The target is a polyketide cyclase/dehydrase/lipid transport protein from Intrasporangiaceae.

Target sequence: MGAAKHKNQNATFTARTTLDPDRVVELAKAAGASVKNSIPGQPFVQYDGGYPGQLNFSVRNIGGRNVLMTFTTSITEAGGGTTVQTKIDGFKTTQPTWMFIPVGPKSLVGYSHYKRFVAALERELKVADTSAAGQLVERPA

Starting nanobody, numbered sequentially: DVQLQASGGGSVQAGGSLRLSCVASQNIAGIETLGWYRQVPGSQRERVALILLGQEFYAGSVEGRFTISRDNAKNSIYLQMNNLKPEDSAVYYCRAADKYDYWGQGTQVTVSS

The predicted pose of the binder on its target:
């Protein structure tokens, strides 16, 4: 009890950009819309609305009827620039077992799509602002 | 237009429990997204619990201690908070979302050592 359920459950992407917050909102929504598979029924990222400066996303499959993970992109203006942070804030794990005994590591469901979102967001930021810089920390303290 | 009224906050000693309630002005049975957020002055709102398409998600800091639930007959959303810690002190806001986002006005929770 008390230990993290998965090493990456607190993964955090942080970026700085000179773009204004409204433009970053547009780019984050575009990044979310870009995360999908060509095979029908495979997971995708959906924008789930938000609060000003906070965009909610989910990783879903089964045509949007099942949620694998949720994450939030926060956008704040400070110091003449814009800080963008994307954190996982809802997750599930799975673990293979044999006779009720764990036989492999836990998996963080939907994490690959979270990483694709982060990569897409960083690409969108860099295209619009070549000076933008971001970092994904998969195991923050 | 859905209006949300949050209540149930208050002061409690560490280790105590509180149950927050959020009453909607109309039927919530079809609402896809229901949640509880909290905010400490000077910080952004943090989501602590979510019901999305009947699936529950919790922030790591509250997992095992907090439980979100809904009662469609009462048009209500609840947050049962157990084993409260001083770091749980915040204003708590309920959220309901479908095509539009709706937020409650907030209820203060204060946990003293």
């Amino acid at each position: 009890m008390g230990a993290a359920k998965h090493k990456n459950q607190n993964a955090t992407f942080t970026a700085r950009t000179t773009l204004d917050p409204d433009r970053v909102v547009e780019l984050a929504k575009a990044a979310g819309a870009s995360v999908k598979n060509s095979i029908p029924g495979q997971p995708f990222v959906q924008y789930d609305g938000g609060y000003p400066g906070q965009l909610n996303f989910s990783v879903r499959n089964i045509g949007g009827r099942n949620v694998l993970m949720t994450f939030t992109t926060s956008i704040t203006e400070a110091g003449g620039g814009t800080t963008v942070q994307t954190k996982i804030d809802g997750f599930k794990t799975t673990q293979p077992t044999w006779m009720f005994i764990p036989v492999g590591p836990k998996s963080l469901v939907g994490y690959s799509h979270y990483k694709r979102f982060v990569a897409a967001l960083e690409r969108e930021l860099k295209v619009a602002d070549t000076s933008a810089a971001g970092q994904l920390v998969e195991r923050p303290a | 237009d859905v209006q949300l009224q949050a209540s149930g906050g208050g002061s409690v000693q560490a280790g105590g429990s509180l149950r927050l309630s959020c009453v909607a002005s109309q039927n919530i049975a079809g609402i896809e997204t229901l949640g509880w957020y909290r905010q400490v002055p000077g910080s952004q709102r943090e989501r602590v619990a979510l019901i999305l398409l009947g699936q529950e998600f919790y922030a790591g800091s509250v997992e095992g201690r907090f439980t979100i639930s809904r009662d469609n007959a009462k048009n209500s959303i609840y947050l049962q908070m157990n084993n409260l810690k001083p770091e749980d002190s915040a204003v708590y806001y309920c959220r309901a979302a479908d095509k539009y986002d709706y937020w409650g006005q907030g209820t203060q929770v204060t946990v003293s050592s």

All structures are models, and computation rather than measurement decides whether a replacement strengthens, weakens or maintains binding.

## Step 1

D101S leaves computed binding about level. In CDR3, serine preserves the aspartate's hydrogen bond to the backbone of target G50, so that bond needs no negative charge. The starting design remains the running best.

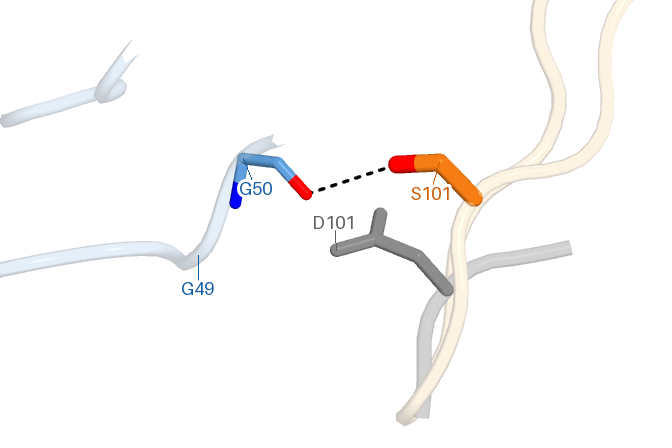
D101S beside target G49 and G50, with the old side chain gray, the new one orange and target residues blue. In every panel, a dashed line is a polar contact in that particular model; some don't hold up in repeat predictions, and the text doesn't count them.

## Step 2

Q55Y gives a much poorer predicted binder and is discarded. The CDR2 glutamine rests against target V67 and hydrogen-bonds to its backbone. The variant cannot be placed reliably, perhaps because a bulky ring cannot reproduce the flexible amide's fit.

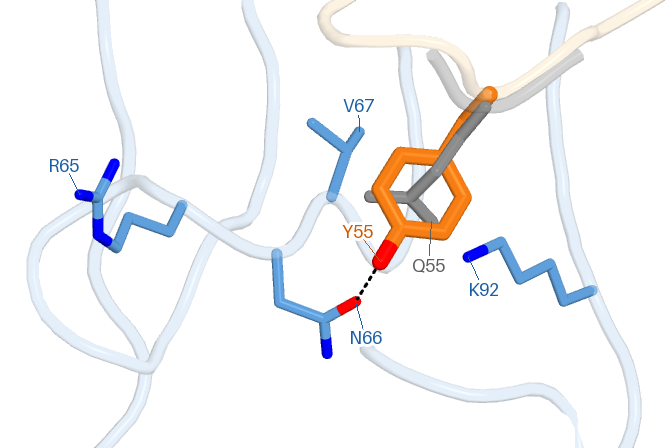
Q55Y with target R65, N66, V67 and K92.

## Step 3

T33N ranks higher and becomes the running best. The CDR1 threonine has no persistent contact, whereas asparagine just reaches target D48, and binder L53 now meets target V67. The benefit may come indirectly, through the seating of CDR2.

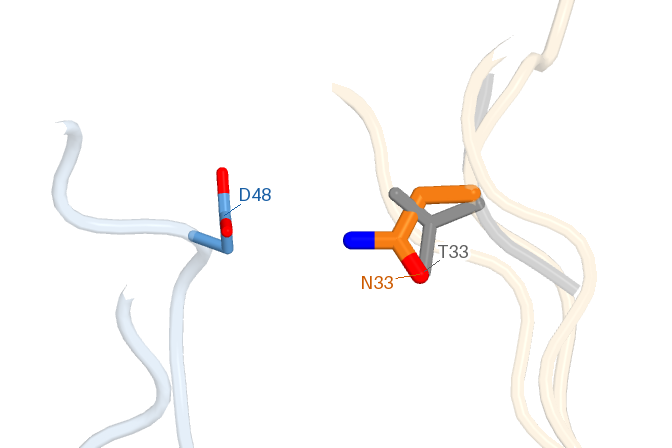
T33N beside target D48.

## Step 4

F57L+D98S+D101G is predicted to bind more tightly, and all three replacements are carried forward. In CDR2, leucine retains the phenylalanine's contacts with target V67, G90 and F91, exchanging target K92 for the hydrophobic M69. In CDR3, position 98 stays free of lasting contacts and G101 gives up the bond to target G50.

The pose shifts: binder Y37 meets target Y51, binder E46 forms a salt bridge with target K87, and binder Q55 bonds to the backbone of target R65. Binder R47 and R95 lose hydrogen bonds to target T70 and D48, respectively. No single replacement can be credited.

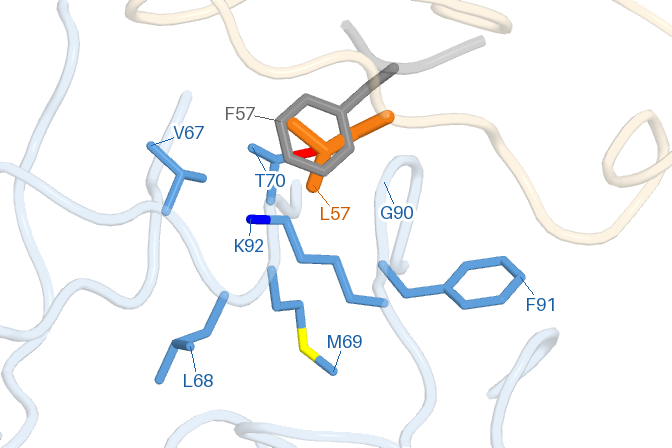
F57L with target V67, L68, M69, T70, G90, F91 and K92.

## Step 5

With L53Y+L57W, computed binding goes down sharply, so both leucines stay. Binder L53 lies against target R65 and V67, and binder L57 covers the patch around target M69 and F91. No dependable pose emerges; either larger ring might crowd the CDR2 interface.

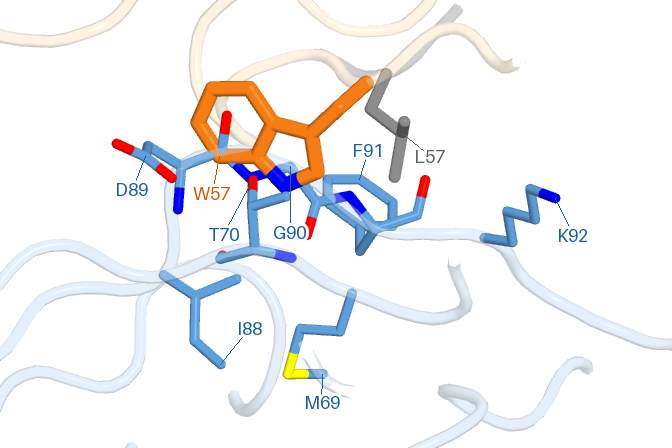
L57W, overlaid on the earlier pose, with target M69, T70, I88, D89, G90, F91 and K92.

## Step 6

L53V+Q55N ranks far lower and is set aside. Binder Q55 hydrogen-bonds to target K92 and the backbone of target R65 and V67, while binder L53 skims the same area. The variant's placement is uncertain. Each side chain is one carbon shorter, so lost reach is plausible, though the effects are not separated.

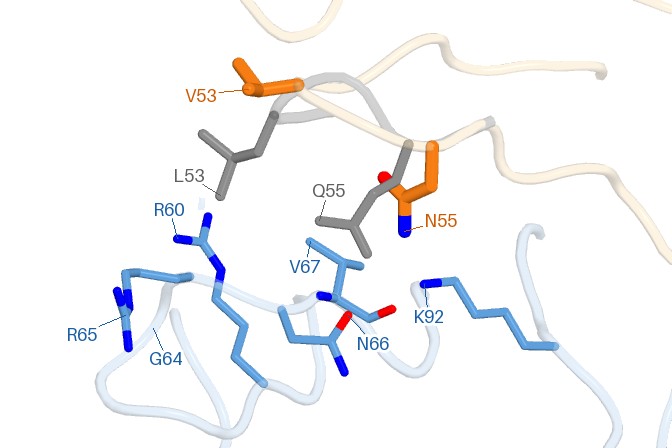
Q55N and L53V, overlaid on the earlier pose, with target R60, G64, R65, N66, V67 and K92.

## Step 7

R95W is predicted to destabilize the complex severely and is not kept. The CDR3 arginine lies against target Y51, a pairing that suits a flat, cationic group. Tryptophan yields no trustworthy pose, suggesting that an aromatic ring cannot stand in for the long, charged side chain.

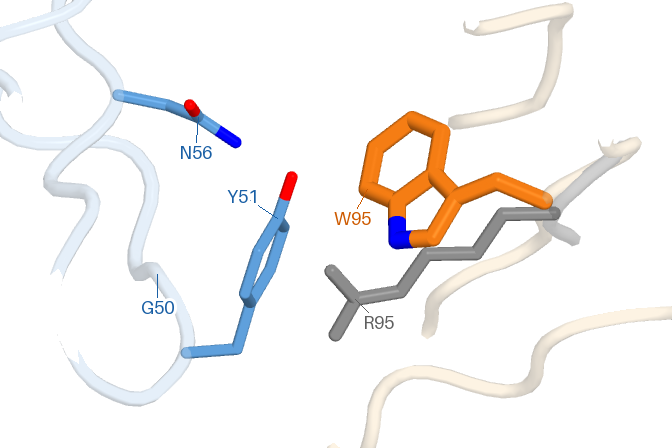
R95W, overlaid on the earlier pose, with target G50, Y51 and N56.

## Step 8

L57M ranks about equally, and the running best keeps leucine. Methionine covers the same patch and also reaches target T70 and K92, while binder L50 settles against target T70. The site appears to accept either aliphatic side chain, with no evident reward for extra contact.

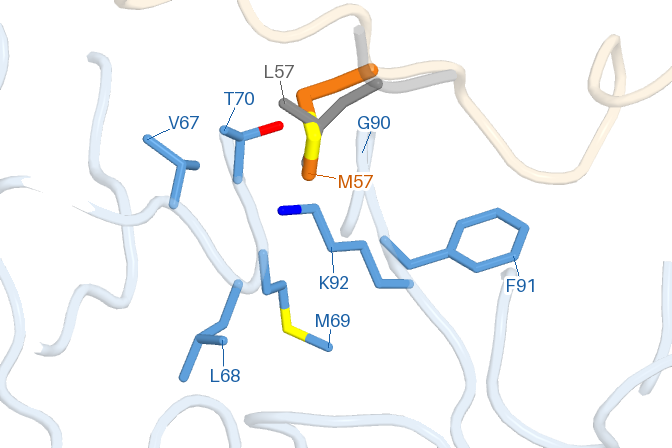
L57M with target V67, L68, M69, T70, G90, F91 and K92.

## Step 9

L52S+R95Y is a far poorer predicted binder and is dropped. It removes the CDR2 leucine that meets target V67 and the arginine beside target Y51, and no reliable pose results. Serine offers little hydrophobic surface and tyrosine lacks the positive charge; either could be responsible.

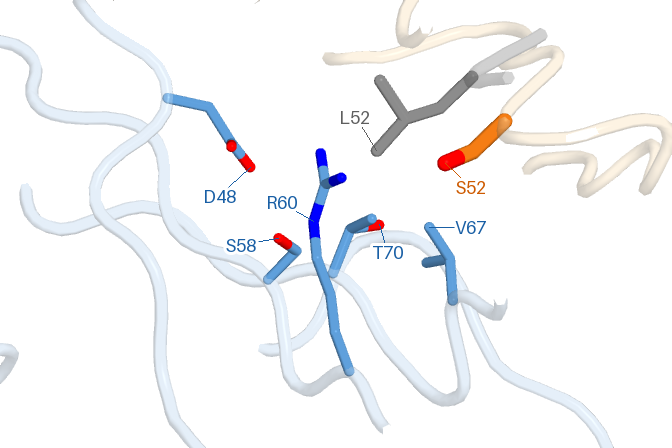
L52S with target D48, S58, R60, V67 and T70.

## Step 10

Computed binding goes down steeply with L50P+Y58E, which is rejected. Both original CDR2 residues only graze the target. Proline sits more closely against target T70, D89 and G90, while glutamate hydrogen-bonds to target H6 and pairs its backbone with target F91. However, binder A59 loses its backbone pairing with target D89, which passes to binder G60, and the salt bridge to target K87 disappears. Proline may distort the binder strand, outweighing the new contacts.

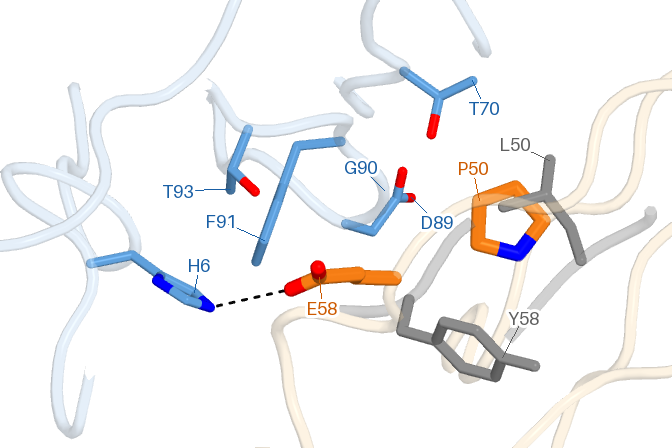
Y58E and L50P with target H6, T70, D89, G90, F91 and T93.

## Step 11

E32D+Y58S is predicted to stabilize the complex and becomes the running best. Neither acid at CDR1 position 32 holds a lasting contact in this pose. Where tyrosine only brushed the target, S58 forms a backbone-to-backbone hydrogen bond with target F91. Binder R47 also bonds to target T70 and T72, and binder L50 closes on target T70. A smaller side chain may let the backbones approach, although Y58S is not tested alone.

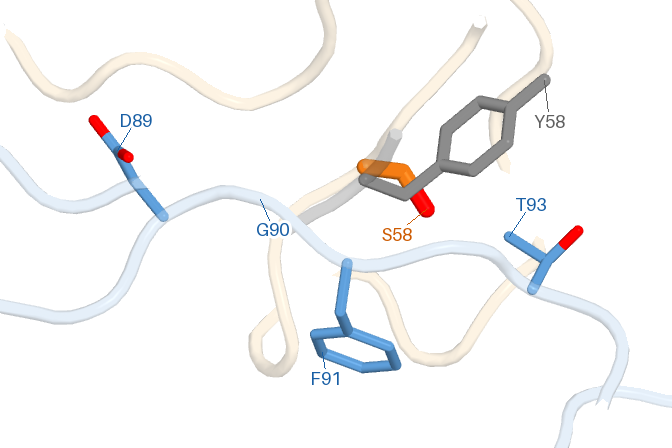
Y58S with target D89, G90, F91 and T93.

## Step 12

A59Y is predicted to bind much more weakly, so alanine stays. This CDR2 residue nestles against target D89, and their backbones hydrogen-bond. The variant has no credible pose, probably because so close an approach leaves little room for a ring.

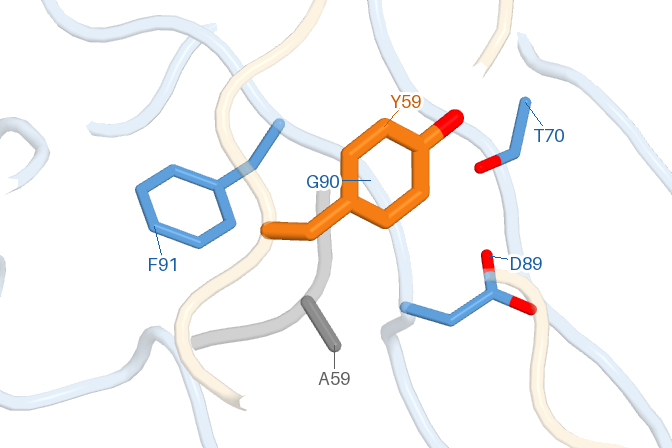
A59Y with target T70, D89, G90 and F91.

## Step 13

E56D+L57G+S58L ranks far below the running best and is abandoned. Binder E56 only grazes target K92, but L57 covers the hydrophobic patch and S58 pairs with target F91. The variant's position is unresolved. Glycine removes the covering side chain and leucine adds bulk beside the paired backbones, either of which could be costly.

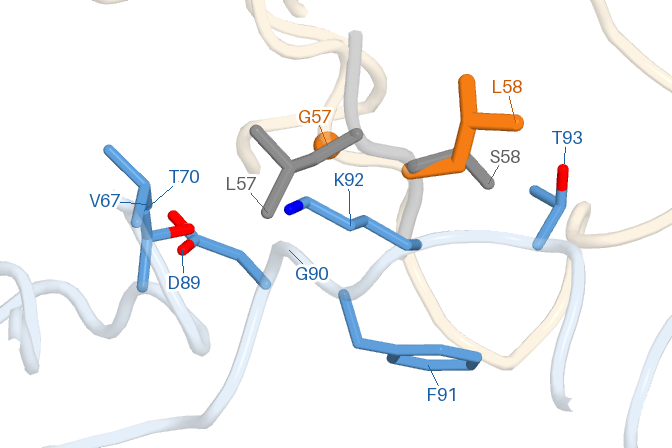
L57G and S58L, overlaid on the earlier pose, with target V67, T70, D89, G90, F91, K92 and T93.

## Step 14

S58N+R95N+A97M makes a much poorer predicted binder and is not retained. Binder N58 loses the backbone bond to target F91. In CDR3, N95 keeps contact with target Y51 and adds a hydrogen bond, while M97 brushes that region where alanine had no persistent contact. Bonds from binder R45 to target Q54 and binder R47 to target T70 vanish. The new CDR3 contacts apparently fail to compensate.

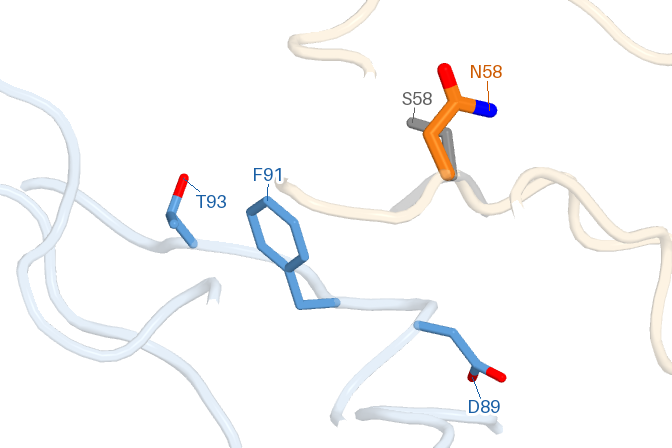
S58N with target D89, F91 and T93.

## Step 15

L52I+L53I leaves computed binding essentially unchanged, and the leucines remain. Binder I52 keeps target V67 but loses target D48, while I53 turns light contacts into firmer ones with target R65 and V67. Binder G60 gains a bond to target Q9, but the salt bridge to target K87 and the bonds to target T70 and T72 are lost. Gains and losses may cancel.

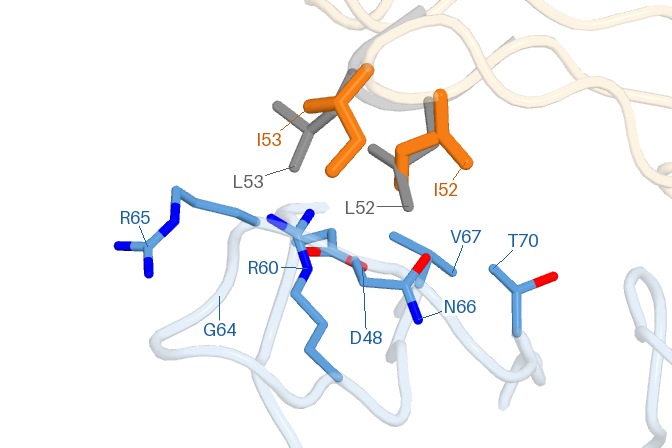
L52I and L53I with target D48, R60, G64, R65, N66, V67 and T70.

## Step 16

L50Q+L57A is predicted to destabilize the complex greatly and is discarded. Glutamine preserves the leucine's contact with target T70 and adds hydrogen bonds to it and to the backbone of target D89. Alanine, however, reaches only target G90, and binder R47 loses its bonds to target T70 and T72. Uncovering the hydrophobic patch is a likely cause, though it is not isolated.

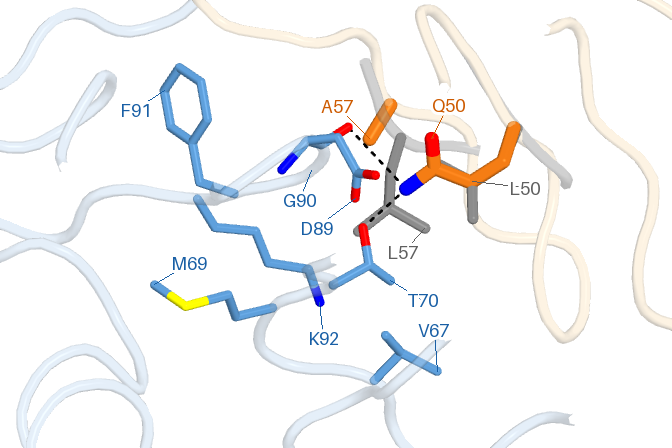
L57A and L50Q with target V67, M69, T70, D89, G90, F91 and K92.

## Step 17

Q55D ranks lower, so glutamine stays. Aspartate forms a salt bridge with target K92 but surrenders contact with target N66 and V67 and the backbone bonds to target R65 and V67. A short carboxylate cannot donate hydrogen bonds as the amide does, and the charge pair seems insufficient compensation.

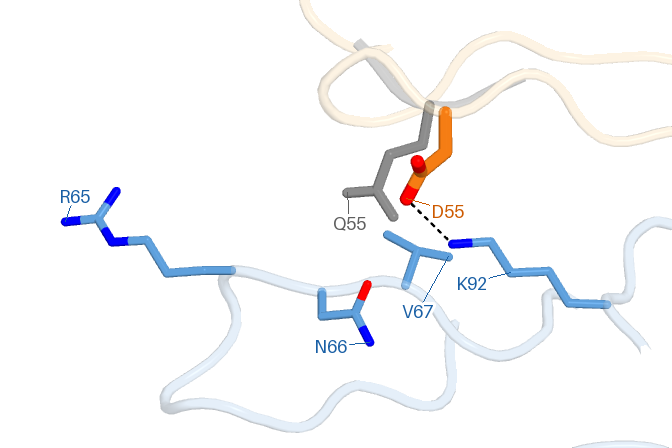
Q55D with target R65, N66, V67 and K92.

## Final design and target preferences

The best design overall comes from step 11 and carries E32D+T33N+F57L+Y58S+D98S+D101G. It ranks far above the starting nanobody, with moderate confidence in its modelled interface.

Final sequence: DVQLQASGGGSVQAGGSLRLSCVASQNIAGIDNLGWYRQVPGSQRERVALILLGQELSAGSVEGRFTISRDNAKNSIYLQMNNLKPEDSAVYYCRAASKYGYWGQGTQVTVSS

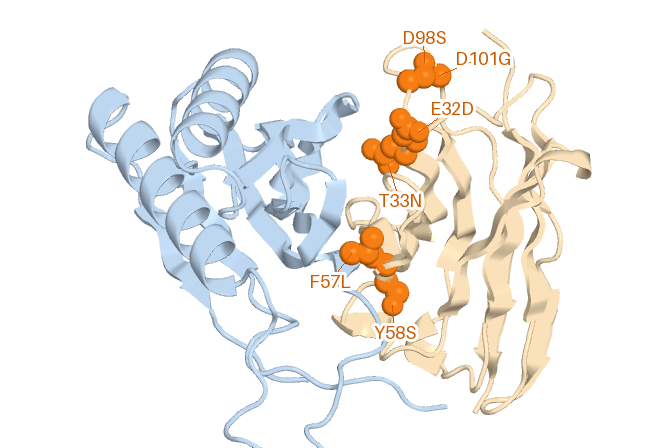
The final complex, with the target pale blue, the binder pale orange and side chains that differ from the start as orange spheres.

The predictions favor an interface centred on binder CDR2. Position 55 suits glutamine, whose long amide reaches the backbone of target R65 and V67. Position 57 suits leucine or methionine over target V67, M69, G90 and F91, while 52 and 53 accept leucine or isoleucine. Small residues at 58 and 59 accompany backbone pairing with target F91 and D89.

Around this core, the favored model places binder R95 and Y37 against target Y51. Framework E46 and R47 form salt bridges with target K87 and D89, respectively, although replacements at those framework positions are untested.

The clearest changes to avoid are tyrosine at binder 55 or 59, aspartate at 55 and tryptophan at 95. Proline at 50 and very small or very large residues at 57 also look unfavorable, but are seen only in combinations. Extra contacts do not reliably improve predicted binding, especially when they displace existing backbone bonds or hydrophobic cover.